A nanobody against a Sel1 repeat protein

The surface this nanobody covers, on a Sel1 repeat family protein from Burkholderiales, is made of helices, connecting loops and a short stretch of strand. It mixes acidic, basic and aromatic side chains.

The target sequence: MKPRHLAAVLLLGCASAFAADKVPLPSSQELAKLYSEDQADRSGGPGAKIDWNAVSLRDEQRELRVKQLLAAGPLGGGEAYYHAAMVLQHASEPDDYLLAHDLCVIAISKGEPKAKWLAAASLDRYLISIARPQRYGTQFRGTNNHPPRLAPIDPTVSDTLRQELDVPTLAEAKLKEADMVKFFEKAQANKTTR

The starting nanobody: QVQLQESGGGLVQAGGSLRLSCAASGSFSSHYRHGWYRQAPGKQRELLASIYRRGRKNYADSVKDRFTISRDNAKNTVYLQINSLKPEDTAVYYCNSIRGPYEWLDQEYWGQGTQVTVSS

Backbone model:
């Protein structure tokens, strides 16, 4: 290291290196809390009785707060952007799913590997929300009293792209679809034997 | 489980108007998208209009100057105002509604449809 670098760094280094990297930003701590609440609203596994009207109101409040934090400045490290993306993925507007995808790109660039799968899933959700085929096969849809199915998929997307984003292959997604169908059919059979 | 029922169809003269209704059997406050579709004999079902939970609307180019989608949350009802009707608008009109996801699974509901017939 050259001696002239030390003198310049004392002014810039103190400003630029001061504690920011070692202390979580208040927004990143709040985003972790919002993420935890979002996940808790959905816990309990398949068949849990969730009050979706109440959850969607809380989702709306969390979405608004994430947008306020983002408008105020950087959210923090990659995990903060991943938490923000998860909250926005549960919003009710197509542009929020697309914003969630953007936040996943930022999270990946900041070294958060959990955001790879969510980047694919948020883009797929955006596409199906505007009545377009999904790309990666992350989204499923029930219809009335019929078993859930993979939402329509763009057939030109390769398994190489899926695997690079930590997304299961199309064959694996179809196995998950088959498991959902079996679960649905067992639930229907139990109703008819009552 | 939400059930949807369309009404307001019928026989109408070219140039006329109808207001279609889609009533839900329960609250759709957790539903993120409502749509109106139509299907003529021998054709694929066509998306005409969408309304999102916060009120953003989209229309197919073929109808955007003649059709208007709206929603009354208190009545759990979605409407399609269809104006300046042409014989080529003759079809069965369907509504649908999509409830937001548990994990990565959403739930779509379809009504049984209402016939619109436009005579020349």
């Amino acid at each position: 290291m050259k001696p002239r670098h030390l003198a310049a760094v004392l002014l810039l280094g103190c400003a630029s290196a001061f504690a920011a990297d070692k202390v979580p930003l208040p927004s990143s701590q709040e985003l972790a809390k919002l993420y935890s609440e979002d996940q808790a609203d959905r816990s309990g596994g398949p068949g849990a009785k969730i009050d979706w009207n109440a959850v969607s109101l809380r989702d709306e409040q969390r979405e608004l707060r994430v947008k306020q934090l983002l408008a105020a400045g950087p959210l923090g490290g990659g995990e903060a952007y991943y938490h923000a993306a998860m909250v926005l993925q549960h919003a009710s507007e197509p542009d929020d799913y697309l914003l969630a995808h953007d936040l996943c790109v930022i999270a990946i660039s900041k070294g958060e590997p959990k955001a790879k799968w969510l980047a694919a899933a948020s883009l797929d959700r955006y596409l199906i929300s505007i009545a377009r085929p999904q790309r990666y096969g992350t989204q499923f849809r029930g219809t009335n009293n019929h078993p859930p199915r993979l939402a329509p998929i763009d057939p030109t997307v390769s398994d190489t792209l899926r695997q690079e984003l930590d997304v299961p292959t199309l064959a694996e997604a179809k196995l998950k679809e088959a498991d959902m169908v079996k679960f649905f059919e067992k639930a229907q059979a139990n109703k008819t034997t009552r | 489980q939400v059930q949807l029922q369309e009404s307001g169809g019928g026989l109408v003269q070219a140039g006329g108007s109808l207001r279609l209704s889609c009533a839900a059997s329960g609250s759709f406050s957790s539903h993120y998208r409502h749509g109106w579709y139509r299907q003529a004999p021998g054709k694929q079902r066509e998306l005409l209009a969408s309304i999102y939970r916060r009120g953003r609307k989209n229309y197919a180019d073929s109808v955007k100057d003649r059709f208007t989608i709206s929603r009354d949350n208190a009545k759990n009802t979605v409407y399609l105002q269809i104006n300046s009707l042409k014989p080529e608008d003759t079809a069965v009109y369907y509504c649908n509604s999509i409830r937001g996801p548990y994990e990565w699974l959403d739930q779509e509901y379809w009504g049984q449809g209402t016939q619109v017939t436009v005579s020349s």

All the structures and outcomes here are computed, and none has been tested by experiment. Numbering runs sequentially along each chain, with no antibody scheme, and every substitution is in the binder. At the start, the binder's CDR1 lies by target Trp52 and Asn53, CDR2 faces target Glu60, Glu63 and Glu93, and CDR3 pairs with the backbone from target Phe140 to Asn144.

1. We begin with Gly100 to Leu. Set against the starting design, this mutant is indistinguishable in predicted binding. Glycine had no lasting contact, and leucine rests on target Tyr97 and Arg125, but contacts slip elsewhere, perhaps cancelling the gain. We keep the starting design.

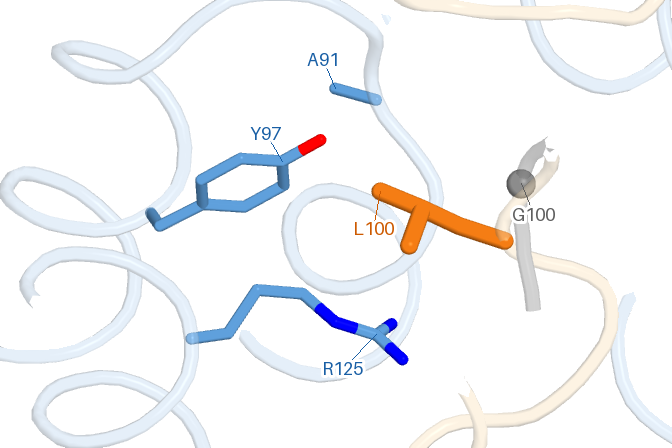
Gly100 to Leu near target Tyr97 and Arg125, with the old side chain gray, the new one orange and target residues blue. Each close-up shows one of several predicted models, with close polar atoms joined by dashes; only those that persist from model to model count as bonds in the text.

2. With Ser29 to Asp, Tyr32 to Ile, Arg53 to Lys and Arg54 to Ser, the modelled complex forms far less readily. Binder position 29 loses its hydrogen bond to target Asn53, position 32 its bond to target Arg141, and position 54 its salt bridge to target Glu63. Any of these could matter.

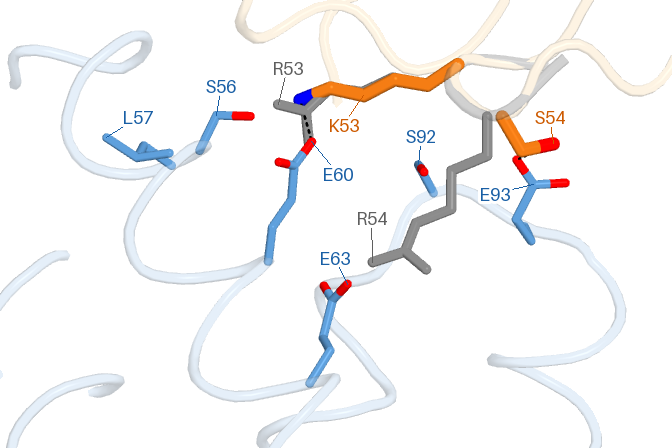
Arg53 to Lys and Arg54 to Ser near target Glu60, Glu63 and Glu93.

3. Once we change Arg54 to Gly and Gly100 to Leu, the binder is expected to grip more tightly. Glycine gives up the salt bridge to target Glu63, which binder Arg53 takes over, and removes a positive charge near target Lys67. Leucine again meets target Tyr97. Since leucine alone was neutral, the benefit probably needs the glycine. This becomes the best design so far.

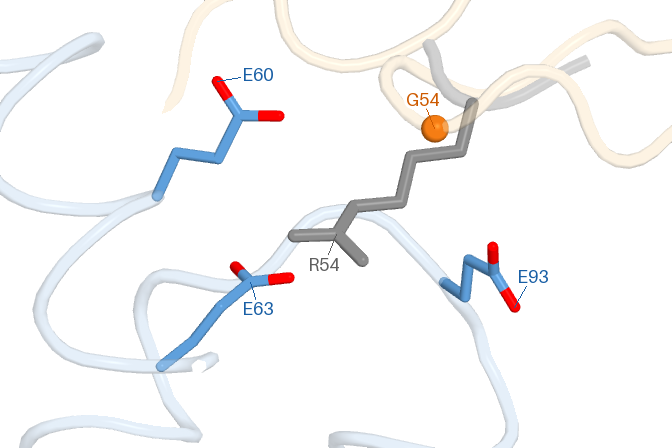
Arg54 to Gly near target Glu60, Glu63 and Glu93.

4. With Arg53 to Lys in place, predicted binding falls sharply. Lysine keeps the hydrogen bond to target Ser56 but loses the salt bridge to target Glu63 and the contact with Glu60. In this setting, the shorter side chain apparently finds no acidic partner.

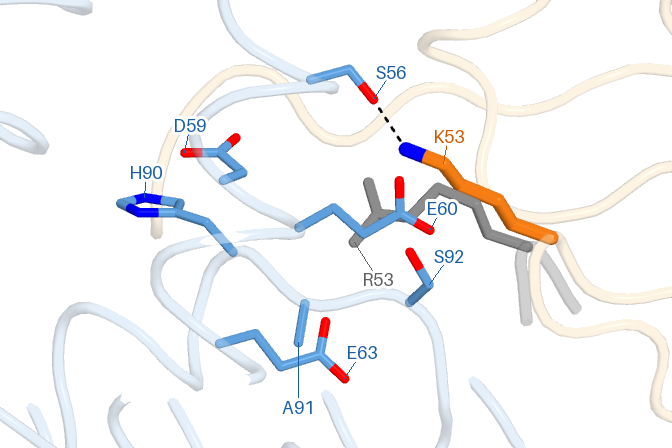
Arg53 to Lys near target Ser56, Glu60 and Glu63.

5. Tyr32 to Lys, Arg99 to Val, Glu103 to Pro and Gln107 to Ile together come out affinity-neutral in the model. Lysine forms a salt bridge with target Asp59, and proline preserves backbone bonds to target Gln89 and Gln139, but valine lets go of target Trp52. Gains and losses may balance, and nothing is carried forward.

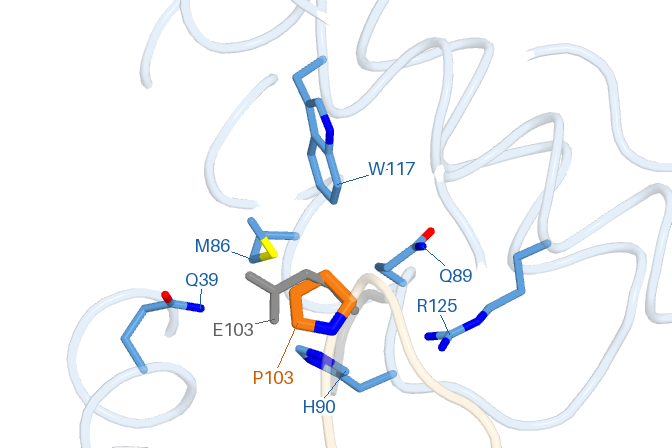
Glu103 to Pro near target Met86, Gln89, His90 and Trp117.

6. Next come Ser30 to Glu, Tyr32 to Asn, Glu103 to Lys and Leu105 to Tyr. Against the best design so far, predicted binding is far inferior. The binder shifts, and its CDR1 loses hydrogen bonds to target Asn53 and Asp59. Position 103 also leaves its site beside target Gln89 and Trp117, so the damage is spread over two loops.

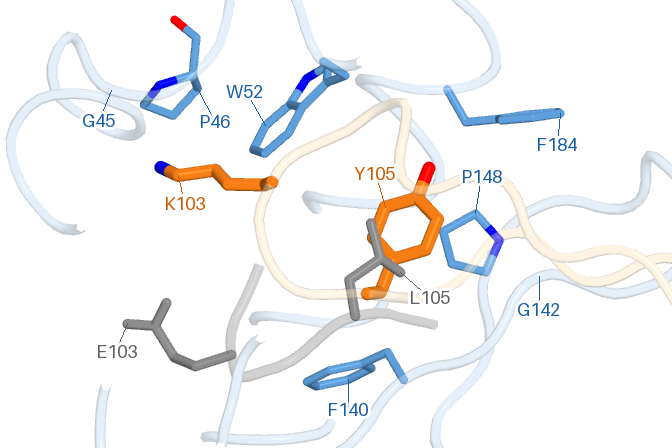
Leu105 to Tyr and Glu103 to Lys, with target Trp52, Phe140 and Pro148.

7. Upon changing Leu100 to Phe and Tyr102 to Ile, the complex is predicted to form much less readily. No reliable placement emerges, so we cannot read new contacts. The tyrosine had nestled against target Arg42, Pro46 and Trp52 and bonded to the Gly45 backbone. Isoleucine lacks both its ring and its hydroxyl, though the bulkier phenylalanine could also be responsible.

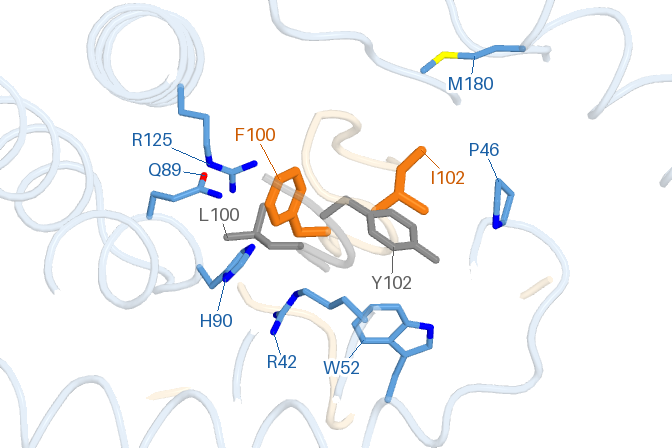
Tyr102 to Ile and Leu100 to Phe, with target Arg42, Pro46, Trp52 and Arg125.

8. With Tyr32 to Lys, Tyr52 to Leu, Arg53 to Lys and Glu103 to Asp, the modelled grip loosens. Both lysines find salt bridges, to target Asp59 and Glu60 respectively. But leucine loses the ring's contact with target Pro94, and aspartate no longer packs against target Gln89, which may outweigh the new bridges.

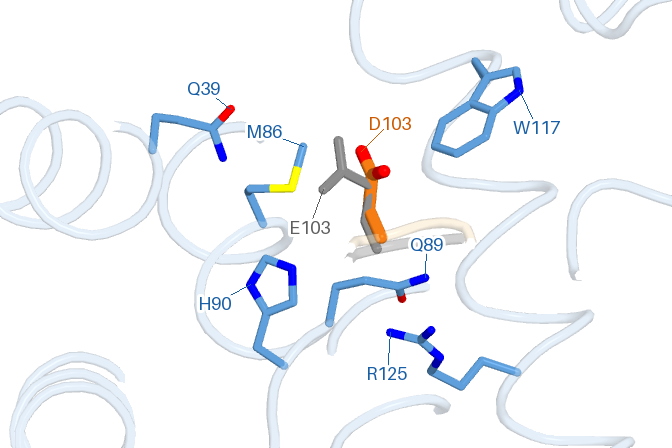
Glu103 to Asp near target Met86, Gln89 and Trp117.

9. With Arg33 to Val and Glu103 to Pro, computed binding stays level. Valine drops a hydrogen bond to target Tyr97, while proline still sits against target Met86 and Trp117. Neither original charge seems essential, and the best design so far stands.

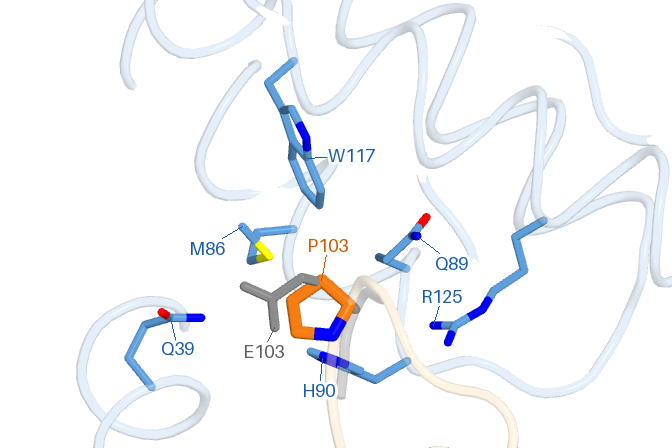
Glu103 to Pro near target Met86, His90 and Trp117.

10. Tyr52 to Glu, Arg53 to Ile and Asp106 to Glu are, together, strongly affinity-reducing in the prediction. The model cannot place this mutant with confidence. The substitutions remove a ring from target Pro94, take a positive partner from target Glu63 and lengthen the acid paired with target Arg125. Making CDR2 more negative opposite an acidic patch is a plausible cause.

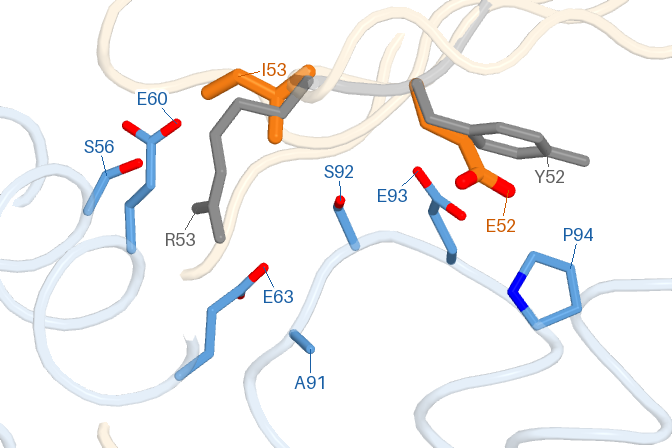
Arg53 to Ile and Tyr52 to Glu, overlaid on the earlier design's pose, near target Glu60, Glu63, Glu93 and Pro94.

11. Now take Tyr32 to Lys alone. Compared with the best design so far, its predicted binding is superior. Tyrosine hydrogen-bonded to target Asp59, whereas lysine makes a salt bridge there and also bonds to the target His90 backbone. A flexible amine seems to suit these oxygen atoms. Binder Arg53 meanwhile switches from target Glu63 to Glu60. We carry this mutant forward.

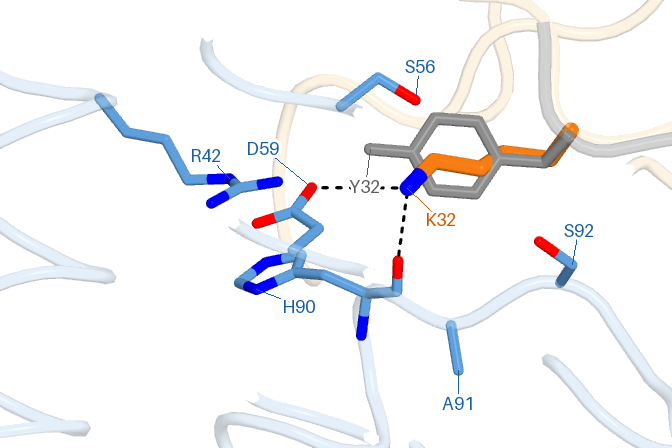
Tyr32 to Lys near target Asp59, His90 and Ser92.

12. Upon changing Arg53 to Lys, Arg56 to Thr and Glu103 to Pro, the modelled complex forms more readily. Unlike in mutant 4, lysine holds a salt bridge, to target Glu60. Threonine trades a salt bridge with target Glu93 for hydrogen bonds to it and contact with Pro94, while proline keeps most of glutamate's contacts. We cannot divide the credit, and all three stay.

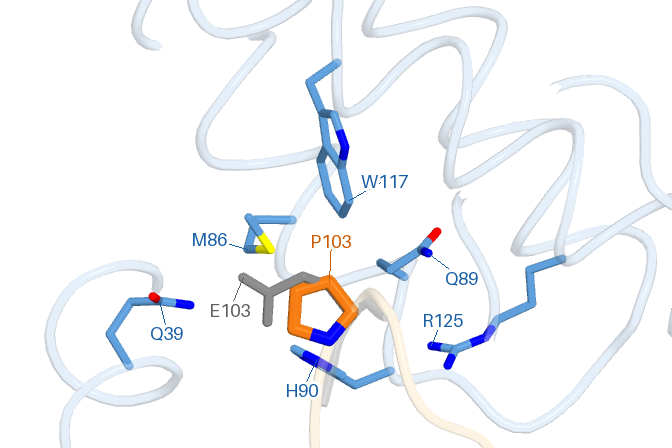
Glu103 to Pro near target Met86, Gln89 and Trp117.

13. After Tyr52 to Glu and Tyr102 to Lys, the binder is expected to hold much more loosely. Glutamate loses contact with target Ser92 and Ser129 and puts an acid beside target Glu93. Lysine bonds to the target Arg42 backbone but no longer packs against that residue. Lost rings and unfavorable charges may both contribute.

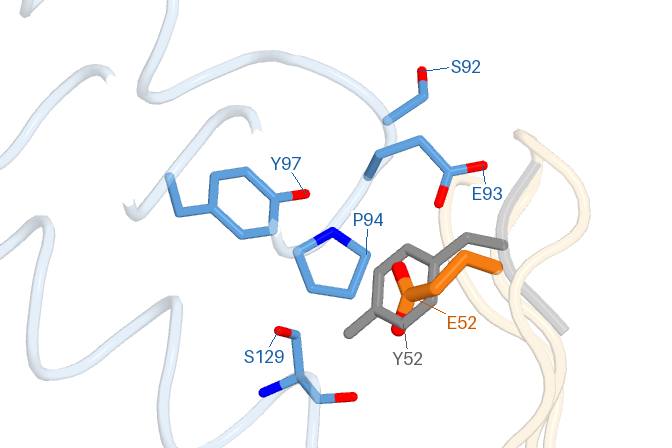
Tyr52 to Glu near target Ser92, Glu93, Pro94 and Ser129.

14. With Ser30 to Met, Pro101 to Gly and Pro103 to Asp, predicted binding drops steeply. Positions 30 and 101 both leave target Trp52, and the aspartate lands near a like charge, target Asp38. Removing two prolines may also make CDR3 floppier.

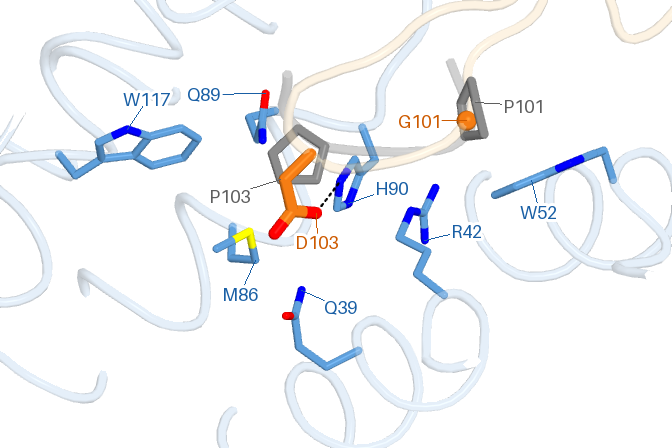
Pro103 to Asp and Pro101 to Gly, with target Arg42, Trp52, Gln89 and His90.

15. Ser29 to His, Lys32 to Arg, Arg99 to Val and Leu100 to Met are computed to be affinity-reducing as a group. Arginine adds hydrogen bonds but comes close to target Arg42, and methionine matches leucine's contacts. Histidine gives up the bond to target Asn53 for one to Glu60, and valine only grazes target Trp52. The contacts offer no clear explanation.

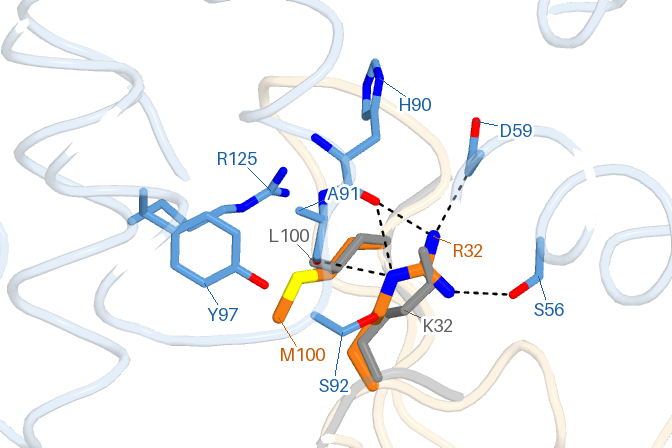
Lys32 to Arg and Leu100 to Met, with target Asp59, His90, Tyr97 and Arg125.

16. Here we change Tyr52 to His, Asn58 to Leu, Pro101 to Arg and Pro103 to Ala. Against the best design so far, predicted binding is superior. Histidine keeps a ring on target Pro94 and bonds to the Ser129 backbone. Leucine finds a hydrophobic partner in target Ile130, and arginine reaches the target Pro46 backbone. Alanine restores a backbone bond to target His90, plausibly because it has the amide hydrogen proline lacks. Although binder Lys32 loses its salt bridge, the whole set is kept.

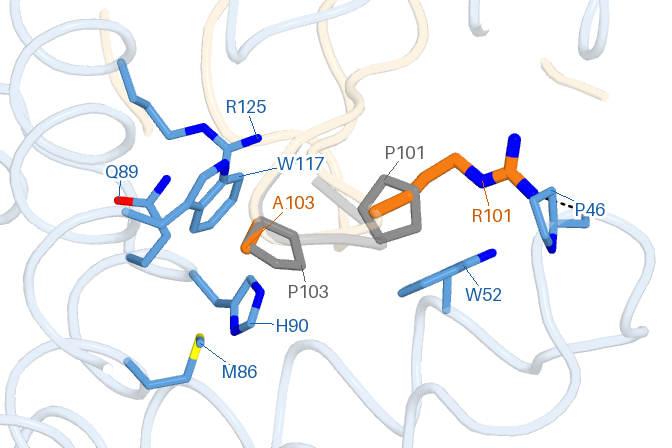
Pro103 to Ala and Pro101 to Arg, with target Pro46, Trp52, His90 and Trp117.

17. Upon changing His52 to Ile, Lys53 to Tyr and Gly55 to Tyr, the modelled complex forms far less readily. Isoleucine loses target Pro94 and Ser129, and Tyr53 cannot replace the salt bridge to target Glu60. Tyr55 contributes little contact, and neighboring backbone bonds to target Glu93 disappear, suggesting a disturbed CDR2 turn.

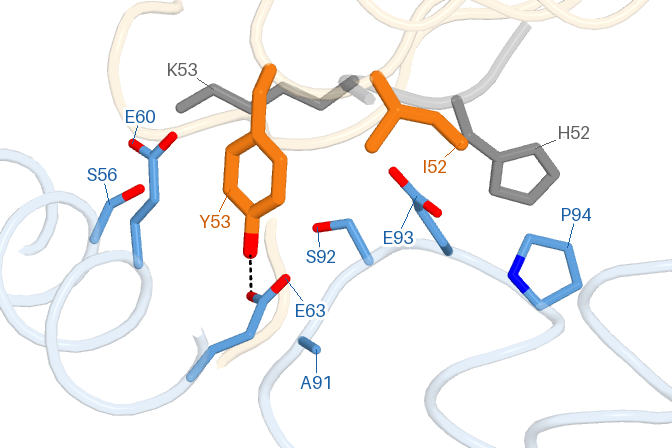
His52 to Ile and Lys53 to Tyr near target Glu60, Glu93 and Pro94.

The overall best is mutant 16, which builds on mutants 3, 11 and 12. Its interface is modelled with confidence, and its predicted binding is far better than the start's.

Its sequence: QVQLQESGGGLVQAGGSLRLSCAASGSFSSHKRHGWYRQAPGKQRELLASIHKGGTKLYADSVKDRFTISRDNAKNTVYLQINSLKPEDTAVYYCNSIRLRYAWLDQEYWGQGTQVTVSS

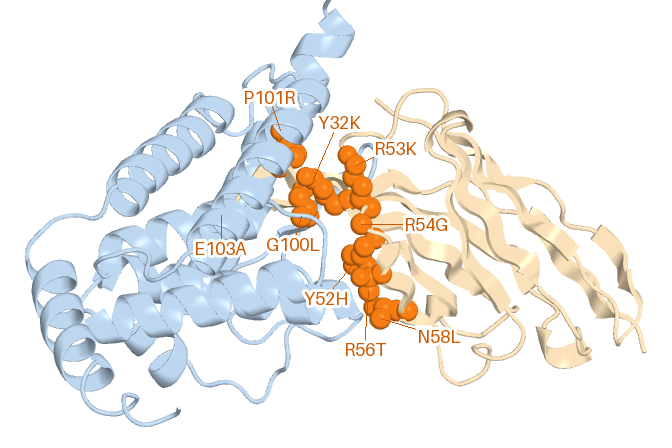
The final complex, with the target pale blue, the binder pale orange and side chains that differ from the start as orange spheres.

So what does this target want? On its acidic side, the predictions favor binder Lys32 near target Asp59 and His90, and a positive residue at 53 that reaches target Glu60 or Glu63. They favor a ring at 52 against target Pro94, with compact Gly54 and Thr56 along target Glu93. Binder Ser29 and Ser30 supply small hydrogen-bonding groups for target Asn53.

In CDR3, the favored design has Leu100 on target Tyr97, Tyr102 against target Arg42 and Trp52, and a residue at 103 that preserves backbone bonds to target Gln89 and Gln139, as alanine, proline and glutamate do. Binder Trp104, Asp106 and Glu108 run along the target strand, the acids pairing with its Arg141, though Trp104 and Glu108 were never varied.

The predictions disfavor an acid or aliphatic residue at 52, an uncharged residue at 53, loss of Tyr102, and aspartate or lysine at 103. Those warnings all come from combined substitutions, so each remains an inference.